# Minibinder variants against a cysteine-rich CPCC domain-containing protein

The target is a cysteine-rich CPCC domain-containing protein from Actinomycetes.

Target sequence: MHVNESDGTGGADGADWPTAPDGGRPARYPCVACGHTVFEDPPGSSMICPVCKWEDDASQLRWPTMERGANRVSLVEAQRTYALAGVSEERFASLARPPGPGEEVVPGWRPVDASDSFEAPLVQDRPWPADRTVLYWWTRRFWRRDDG

Starting binder sequence: SEERKAELRKQIAELLKEIAELEDIEMEVDPDELFQGFDELAVKMSNKHKGILKALSALHAKLFNQTEETLEQVVKDLKAVVEEAAELRRQRQ

Predicted structure:
Amino acid sequence: MHVNESDGTGGADGADWPTAPDGGRPARYPCVACGHTVFEDPPGSSMICPVCKWEDDASQLRWPTMERGANRVSLVEAQRTYALAGVSEERFASLARPPGPGEEVVPGWRPVDASDSFEAPLVQDRPWPADRTVLYWWTRRFWRRDDG
Amino acid sequence: SEERKAELRKQIAELLKEIAELEDIEMEVDPDELFQGFDELAVKMSNKHKGILKALSALHAKLFNQTEETLEQVVKDLKAVVEEAAELRRQRQ
């Protein structure tokens, strides 16, 4: 974490998602189920989090209560299971692992909670954003922050 | 028909198992629990092949509505994924 630049800026970041200390491209993006910085691509990569085994499905990020997307469980349920058991679903418990070096929780990350505004599952009252990092609910750039 | 859908689900289960075998993954696939088979295969592959994972994710999503048409398309597309997995295995050798 680039503590000083990323301090409290968890919302500042769309096309400017925090870069490596030398000003290069961002090294990785967070898994939204566990918060650990593990993915090489922005939301929607279909990659599997090496820590908690959540699959990066942008639909389940946009609709955090949506079940049976790429992951059987919703994002909200995966976050709860990770907090309790270190994995996104109990059936994958033997495949999960602790985070390694460079896989820290992204600053400011927290589970989805009741204060966050989301569309009902599969409802699209707006087009998909070109910059999918605005789907990160914990950041100041969260695209629905003013929805009320 | 339900008989045709059952046959197509059996074919899908066989194709998923074939992909698993090409990736040296031991797993069983129940034709009546295809969602679980797709999830298990994706997790066990980890991130070995991004292209295959993306293809499996797209096909997994199509199983939300298991009509004859969607099952036929999943069979066709999984055969293409088997061919890709086989090619990647040959390149490893």
């Amino acid at each position: 974490m680039h503590v000083n630049e990323s301090d409290g800026t968890g919302g500042a970041d769309g096309a400017d998602w925090p870069t490596a200390p030398d000003g290069g491209r961002p090294a990785r993006y967070p898994c939204v189920a566990c918060g650990h910085t593990v993915f090489e691509d922005p939301p929607g990569s279909s990659m599997i989090c090496p820590v908690c085994k959540w699959e990066d499905d942008a639909s389940q990020l946009r609709w955090p209560t949506m079940e049976r997307g790429a992951n059987r469980v919703s994002l909200v349920e995966a976050q709860r299971t990770y907090a309790l058991a270190g994995v996104s679903e109990e059936r994958f418990a033997s495949l999960a692992r602790p985070p390694g070096p460079g896989e820290e929780v992204v600053p400011g990350w927290r589970p989805v909670d009741a204060s966050d505004s989301f569309e009902a599952p599969l409802v699209q009252d707006r087009p998909w954003p070109a910059d999918r990092t605005v789907l990160y609910w914990w950041t100041r750039r969260f695209w629905r922050r003013d929805d009320g | 028909s339900e008989e045709r859908k059952a046959e197509l689900r059996k074919q899908i289960a066989e194709l998923l198992k074939e992909i698993a075998e090409l990736e040296d993954i031991e797993m069983e696939v129940d034709p009546d629990e295809l969602f679980q088979g797709f999830d298990e295969l994706a997790v066990k592959m980890s991130n070995k092949h991004k292209g295959i994972l993306k293809a499996l994710s797209a096909l997994h999503a199509k199983l939300f509505n298991q009509t004859e048409e969607t099952l036929e398309q999943v069979v066709k597309d999984l055969k293409a994924v088997v061919e890709e997995a086989a090619e990647l295995r040959r390149q490893r050798q």

All structures and binding effects are computational predictions, not experimental measurements.

## 1. N47G/K50E

Binder N47 hydrogen-bonds to the backbone of target I48, binder K50 forms salt bridges with target E40 and D41, and both lie against target M47. With N47G/K50E, computed binding goes down sharply from the start. The candidate cannot be placed reliably. Lost hydrogen bonding and charge repulsion are plausible causes, but their effects cannot be separated.

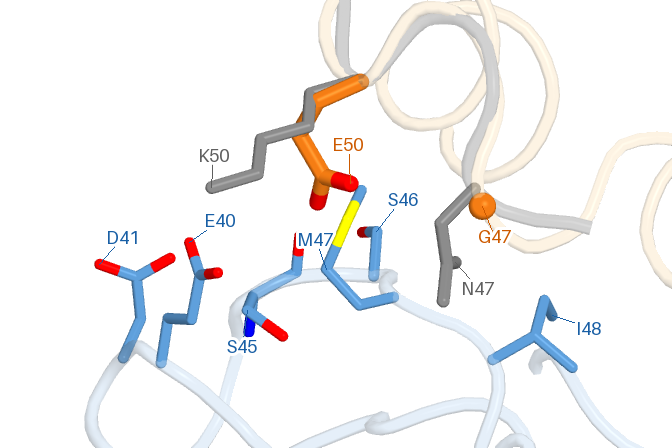
N47G/K50E overlaid on the earlier pose, with old side chains gray, new ones orange and target residues, including E40, D41, M47 and I48, blue. Here and below, any dashes link polar atoms that lie close in one sampled model; the text counts only contacts that most of the models share.

## 2. D39F

D39F replaces a binder helix 2 aspartate that pairs with target R91 but sits near the like-charged E89. The candidate underperforms in silico. Its pose is uncertain, though a bulky nonpolar ring may be a poor partner for these charged residues.

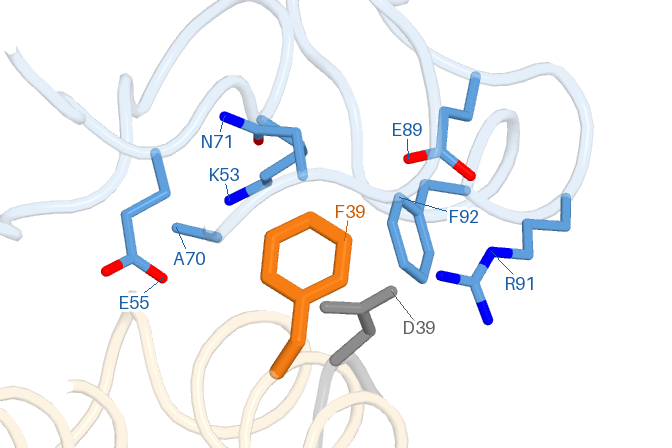
D39F with target N71, E89, R91 and F92.

## 3. A42V

Binder A42, in helix 2, only grazes target I48 and E55. A42V brings a large predicted loss. No dependable pose emerges; there may be too little room for a branched side chain.

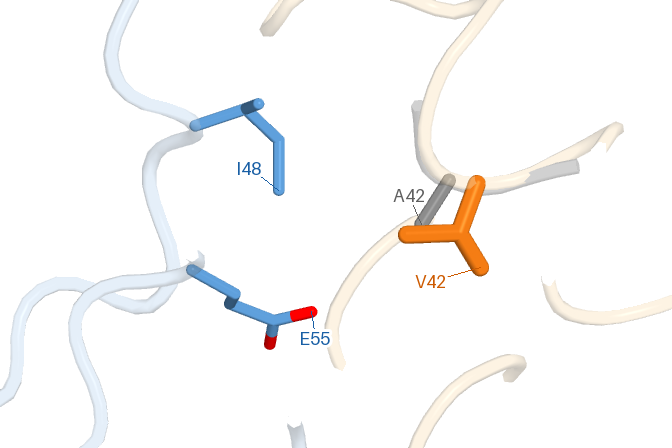
A42V with target I48 and E55.

## 4. N47Y/K54Y

N47Y/K54Y changes the binder's loop asparagine, which contacts target M47 and I48, and a helix 3 lysine that brushes target S45 and S46. The candidate is predicted to bind worse. Its placement is unresolved, and neither tyrosine can be blamed individually.

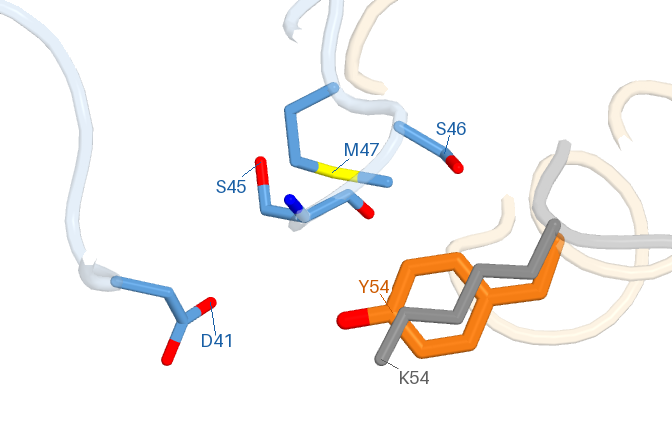
K54Y overlaid on the earlier pose, with target D41, S45, S46 and M47.

## 5. V43Q/S57R

Binder V43 rests against target K53 and F92, while binder S57 hydrogen-bonds to target E55. Computed binding goes down with V43Q/S57R, leaving the starting design as the incumbent. Either longer side chain might crowd the interface, but no reliable pose is available to check this.

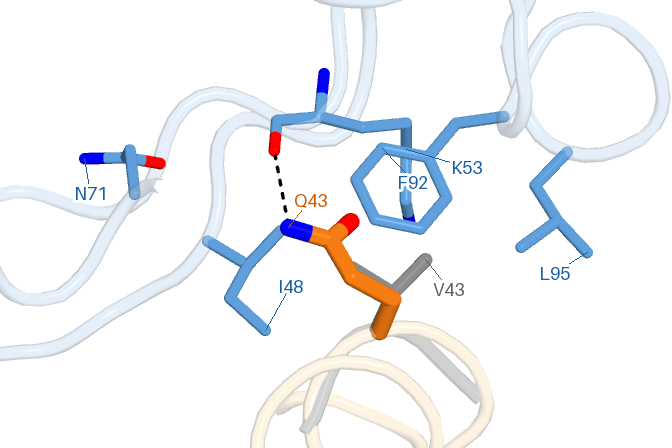
V43Q with target I48, K53 and F92.

## 6. D39Q

D39Q removes the binder charge that pairs with target R91 and lies close to target E89. The candidate outperforms the start in silico and becomes the incumbent. Q39 hydrogen-bonds to target N71, E89, R91 and the R72 backbone, and nestles against N71 and F92. A neutral amide that both donates and accepts hydrogen bonds probably suits this mixed-charge site. Elsewhere, binder S46 gains contact with target I48 as binder N47 loses it.

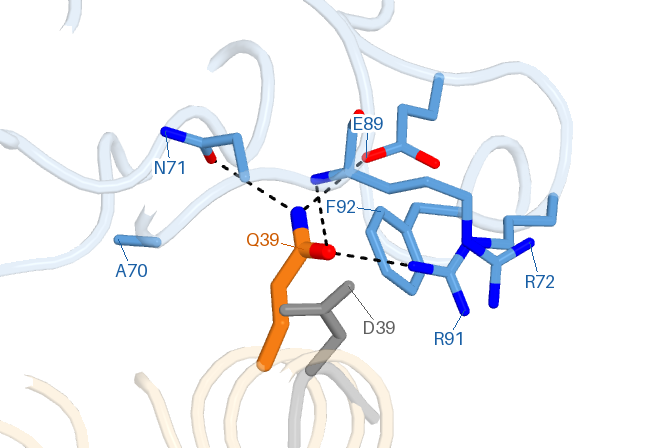
D39Q with target N71, R72, E89, R91 and F92.

## 7. Q39L

Q39L puts a similarly sized nonpolar side chain in place of the binder amide bonded to target N71, R72, E89 and R91. The result is a predicted loss. Leucine still touches target N71 and F92 but forms none of those hydrogen bonds, suggesting that filling the site is not enough.

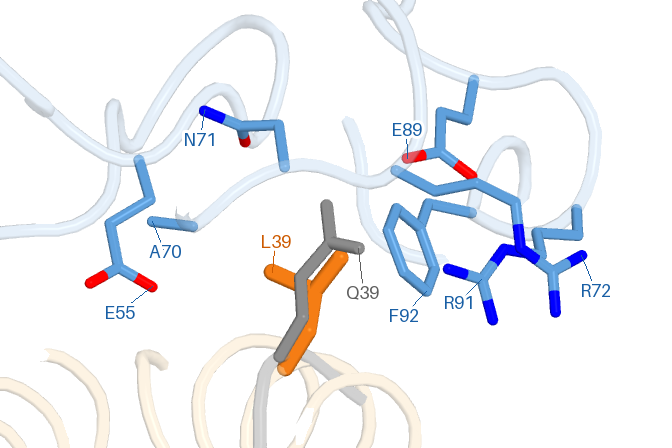
Q39L with target N71, E89, R91 and F92.

## 8. Q36D

Binder Q36, in helix 2, makes only glancing contact with target R72. With Q36D, computed binding goes up substantially, and the substitution is carried forward. D36 forms salt bridges with target R68 and R72, so charge complementarity is the likely reason. Binder N47 also regains its bond to the target I48 backbone and binder K44 meets target L95, while binder S46 loses its contacts.

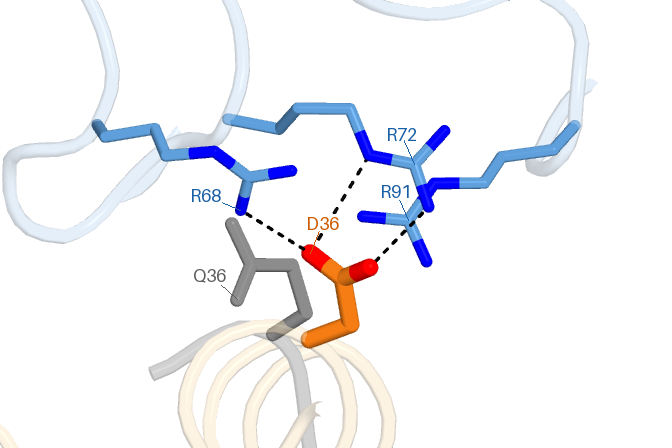
Q36D with target R68, R72 and R91.

## 9. E33W

E33W alters a binder loop residue that just reaches target R68. Computed binding is essentially unchanged, and the incumbent stays. Tryptophan makes the same marginal contact, so the position appears peripheral.

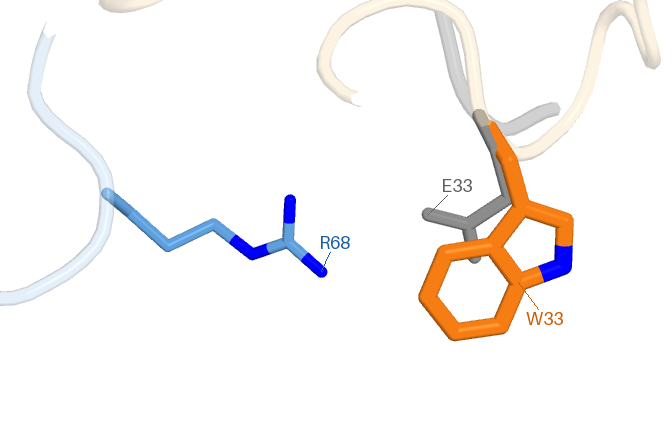
E33W with target R68.

## 10. K50H

In the incumbent, K50 on helix 3 forms a salt bridge with target E40 and lies along target M47. K50H is predicted to bind much worse. Histidine hardly reaches M47, the salt bridge disappears, and binder N47 loses its hydrogen bond. The shorter, mostly neutral ring probably lacks both the reach and the charge of lysine.

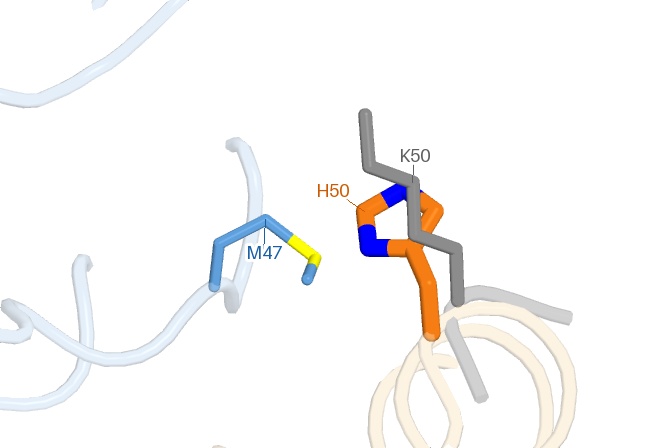
K50H with target M47, the earlier binder overlaid on the new pose.

## 11. V43M

V43M lengthens the binder helix 2 side chain seated against target K53 and F92. This candidate underperforms the incumbent in silico. M43 adds contact with target I48 and bonds through its backbone to target K53, but binder Q39 loses its packing against target A70 and N71 and its bond to the R72 backbone. The extra bulk may unsettle that more valuable site.

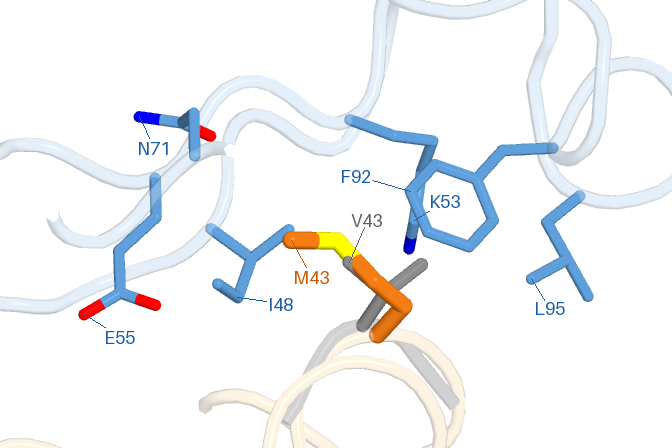
V43M with target I48, K53, N71 and F92.

## 12. N47V

Binder N47 hydrogen-bonds to the target I48 backbone, which a valine side chain cannot do. A large predicted loss follows N47V. Valine contacts target L95 instead, and binder K50 loses its salt bridge with target E40, suggesting that asparagine helps position this stretch of the binder.

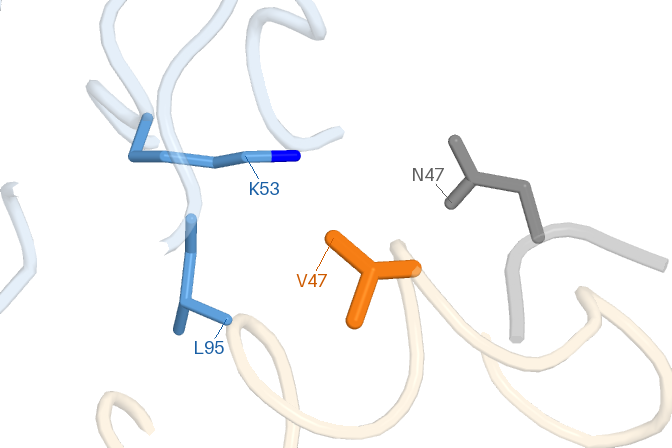
N47V with target K53 and L95, the earlier binder overlaid on the new pose.

## 13. N47Y

N47Y, now on its own, replaces the same binder amide bonded to the target I48 backbone. Computed binding goes down. Tyrosine finds no persistent contact with the target, consistent with a preference here for a compact hydrogen-bonding side chain.

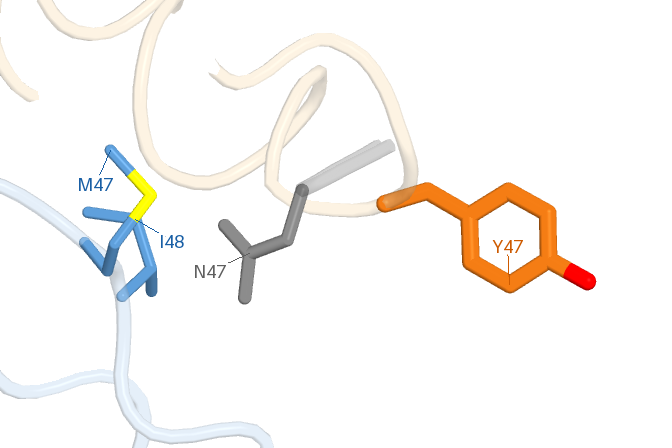
N47Y with target M47 and I48.

## 14. V43Q

V43Q alone introduces a longer, polar side chain where the binder meets target K53 and F92. The candidate underperforms by a wide margin in silico. Q43 adds contact with target I48 and hydrogen bonds with K53, yet binder Q39 loses the same contacts as with V43M. Length again seems disruptive, and partly burying a polar amide may add to the cost.

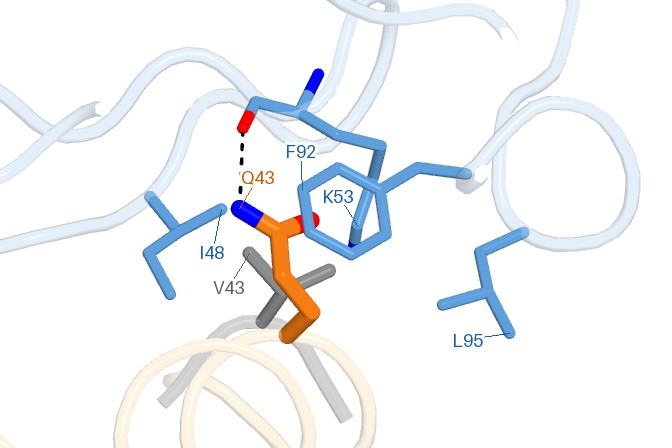
V43Q with target I48, K53, F92 and L95.

## 15. F35E/S46G

Binder F35, in helix 2, skims target R68, while binder S46, in a loop, has no stable target contact. F35E/S46G yields a predicted gain and becomes the incumbent. E35 and G46 only lightly touch target R68 and I48, respectively, but binder N47 now settles against target M47 and I48. Glycine may let the loop approach more closely, or glutamate may suit the nearby positive charge; neither is tested alone.

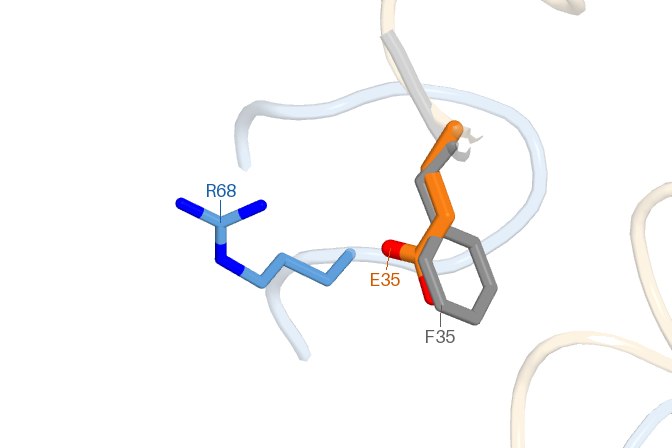
F35E with target R68.

## 16. E35D

E35D shortens the binder's acidic side chain at the edge of target R68. Computed binding holds about level, so E35 is retained. Aspartate makes no lasting target contact, which suggests that directly touching R68 from this position matters little.

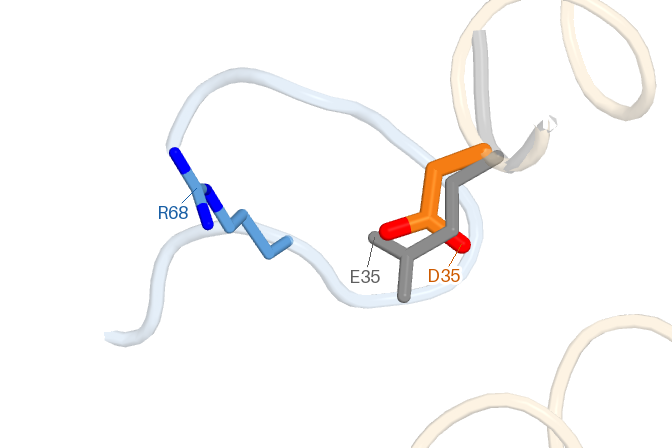
E35D with target R68.

## Final design and predicted preferences

The best design is candidate 15, which carries F35E/Q36D/D39Q/S46G and is predicted to bind much better than the start, with a confidently modelled interface.

Final binder sequence: SEERKAELRKQIAELLKEIAELEDIEMEVDPDELEDGFQELAVKMGNKHKGILKALSALHAKLFNQTEETLEQVVKDLKAVVEEAAELRRQRQ

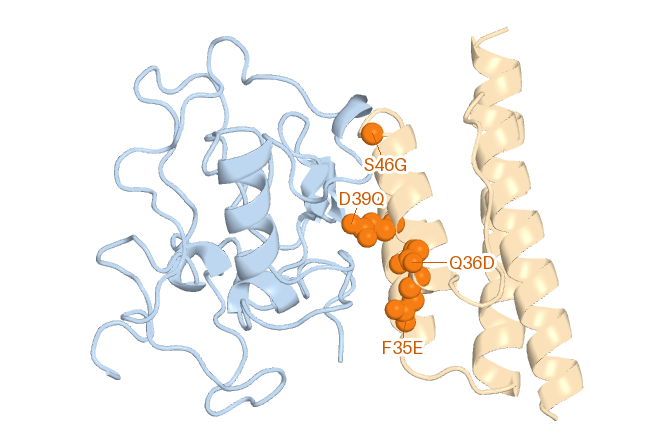
The final complex, with the target pale blue, the binder pale orange and side chains that differ from the start as orange spheres.

On binder helix 2, the predictions favor an aspartate at 36 facing target R72, a glutamine at 39 hydrogen-bonding to target N71, R72, E89 and R91, and a compact hydrophobic valine at 43 against target K53 and F92. Further along, they favor an asparagine at 47 for the target I48 backbone and a long, positive lysine at 50 for target E40 and M47. Binder E35 and G46 are favored as a pair. On helix 3, L53 and K54 contact target M47, S57 bonds to target S46 and E55, and H60 and A61 meet target A70 and H2, although none of these is varied alone.

The predictions disfavor nonpolar residues at binder position 39, added bulk at 42 or 43, and the tested replacements of N47 and K50. Extra local contacts appear to be a poor trade when they disturb the network around binder Q39.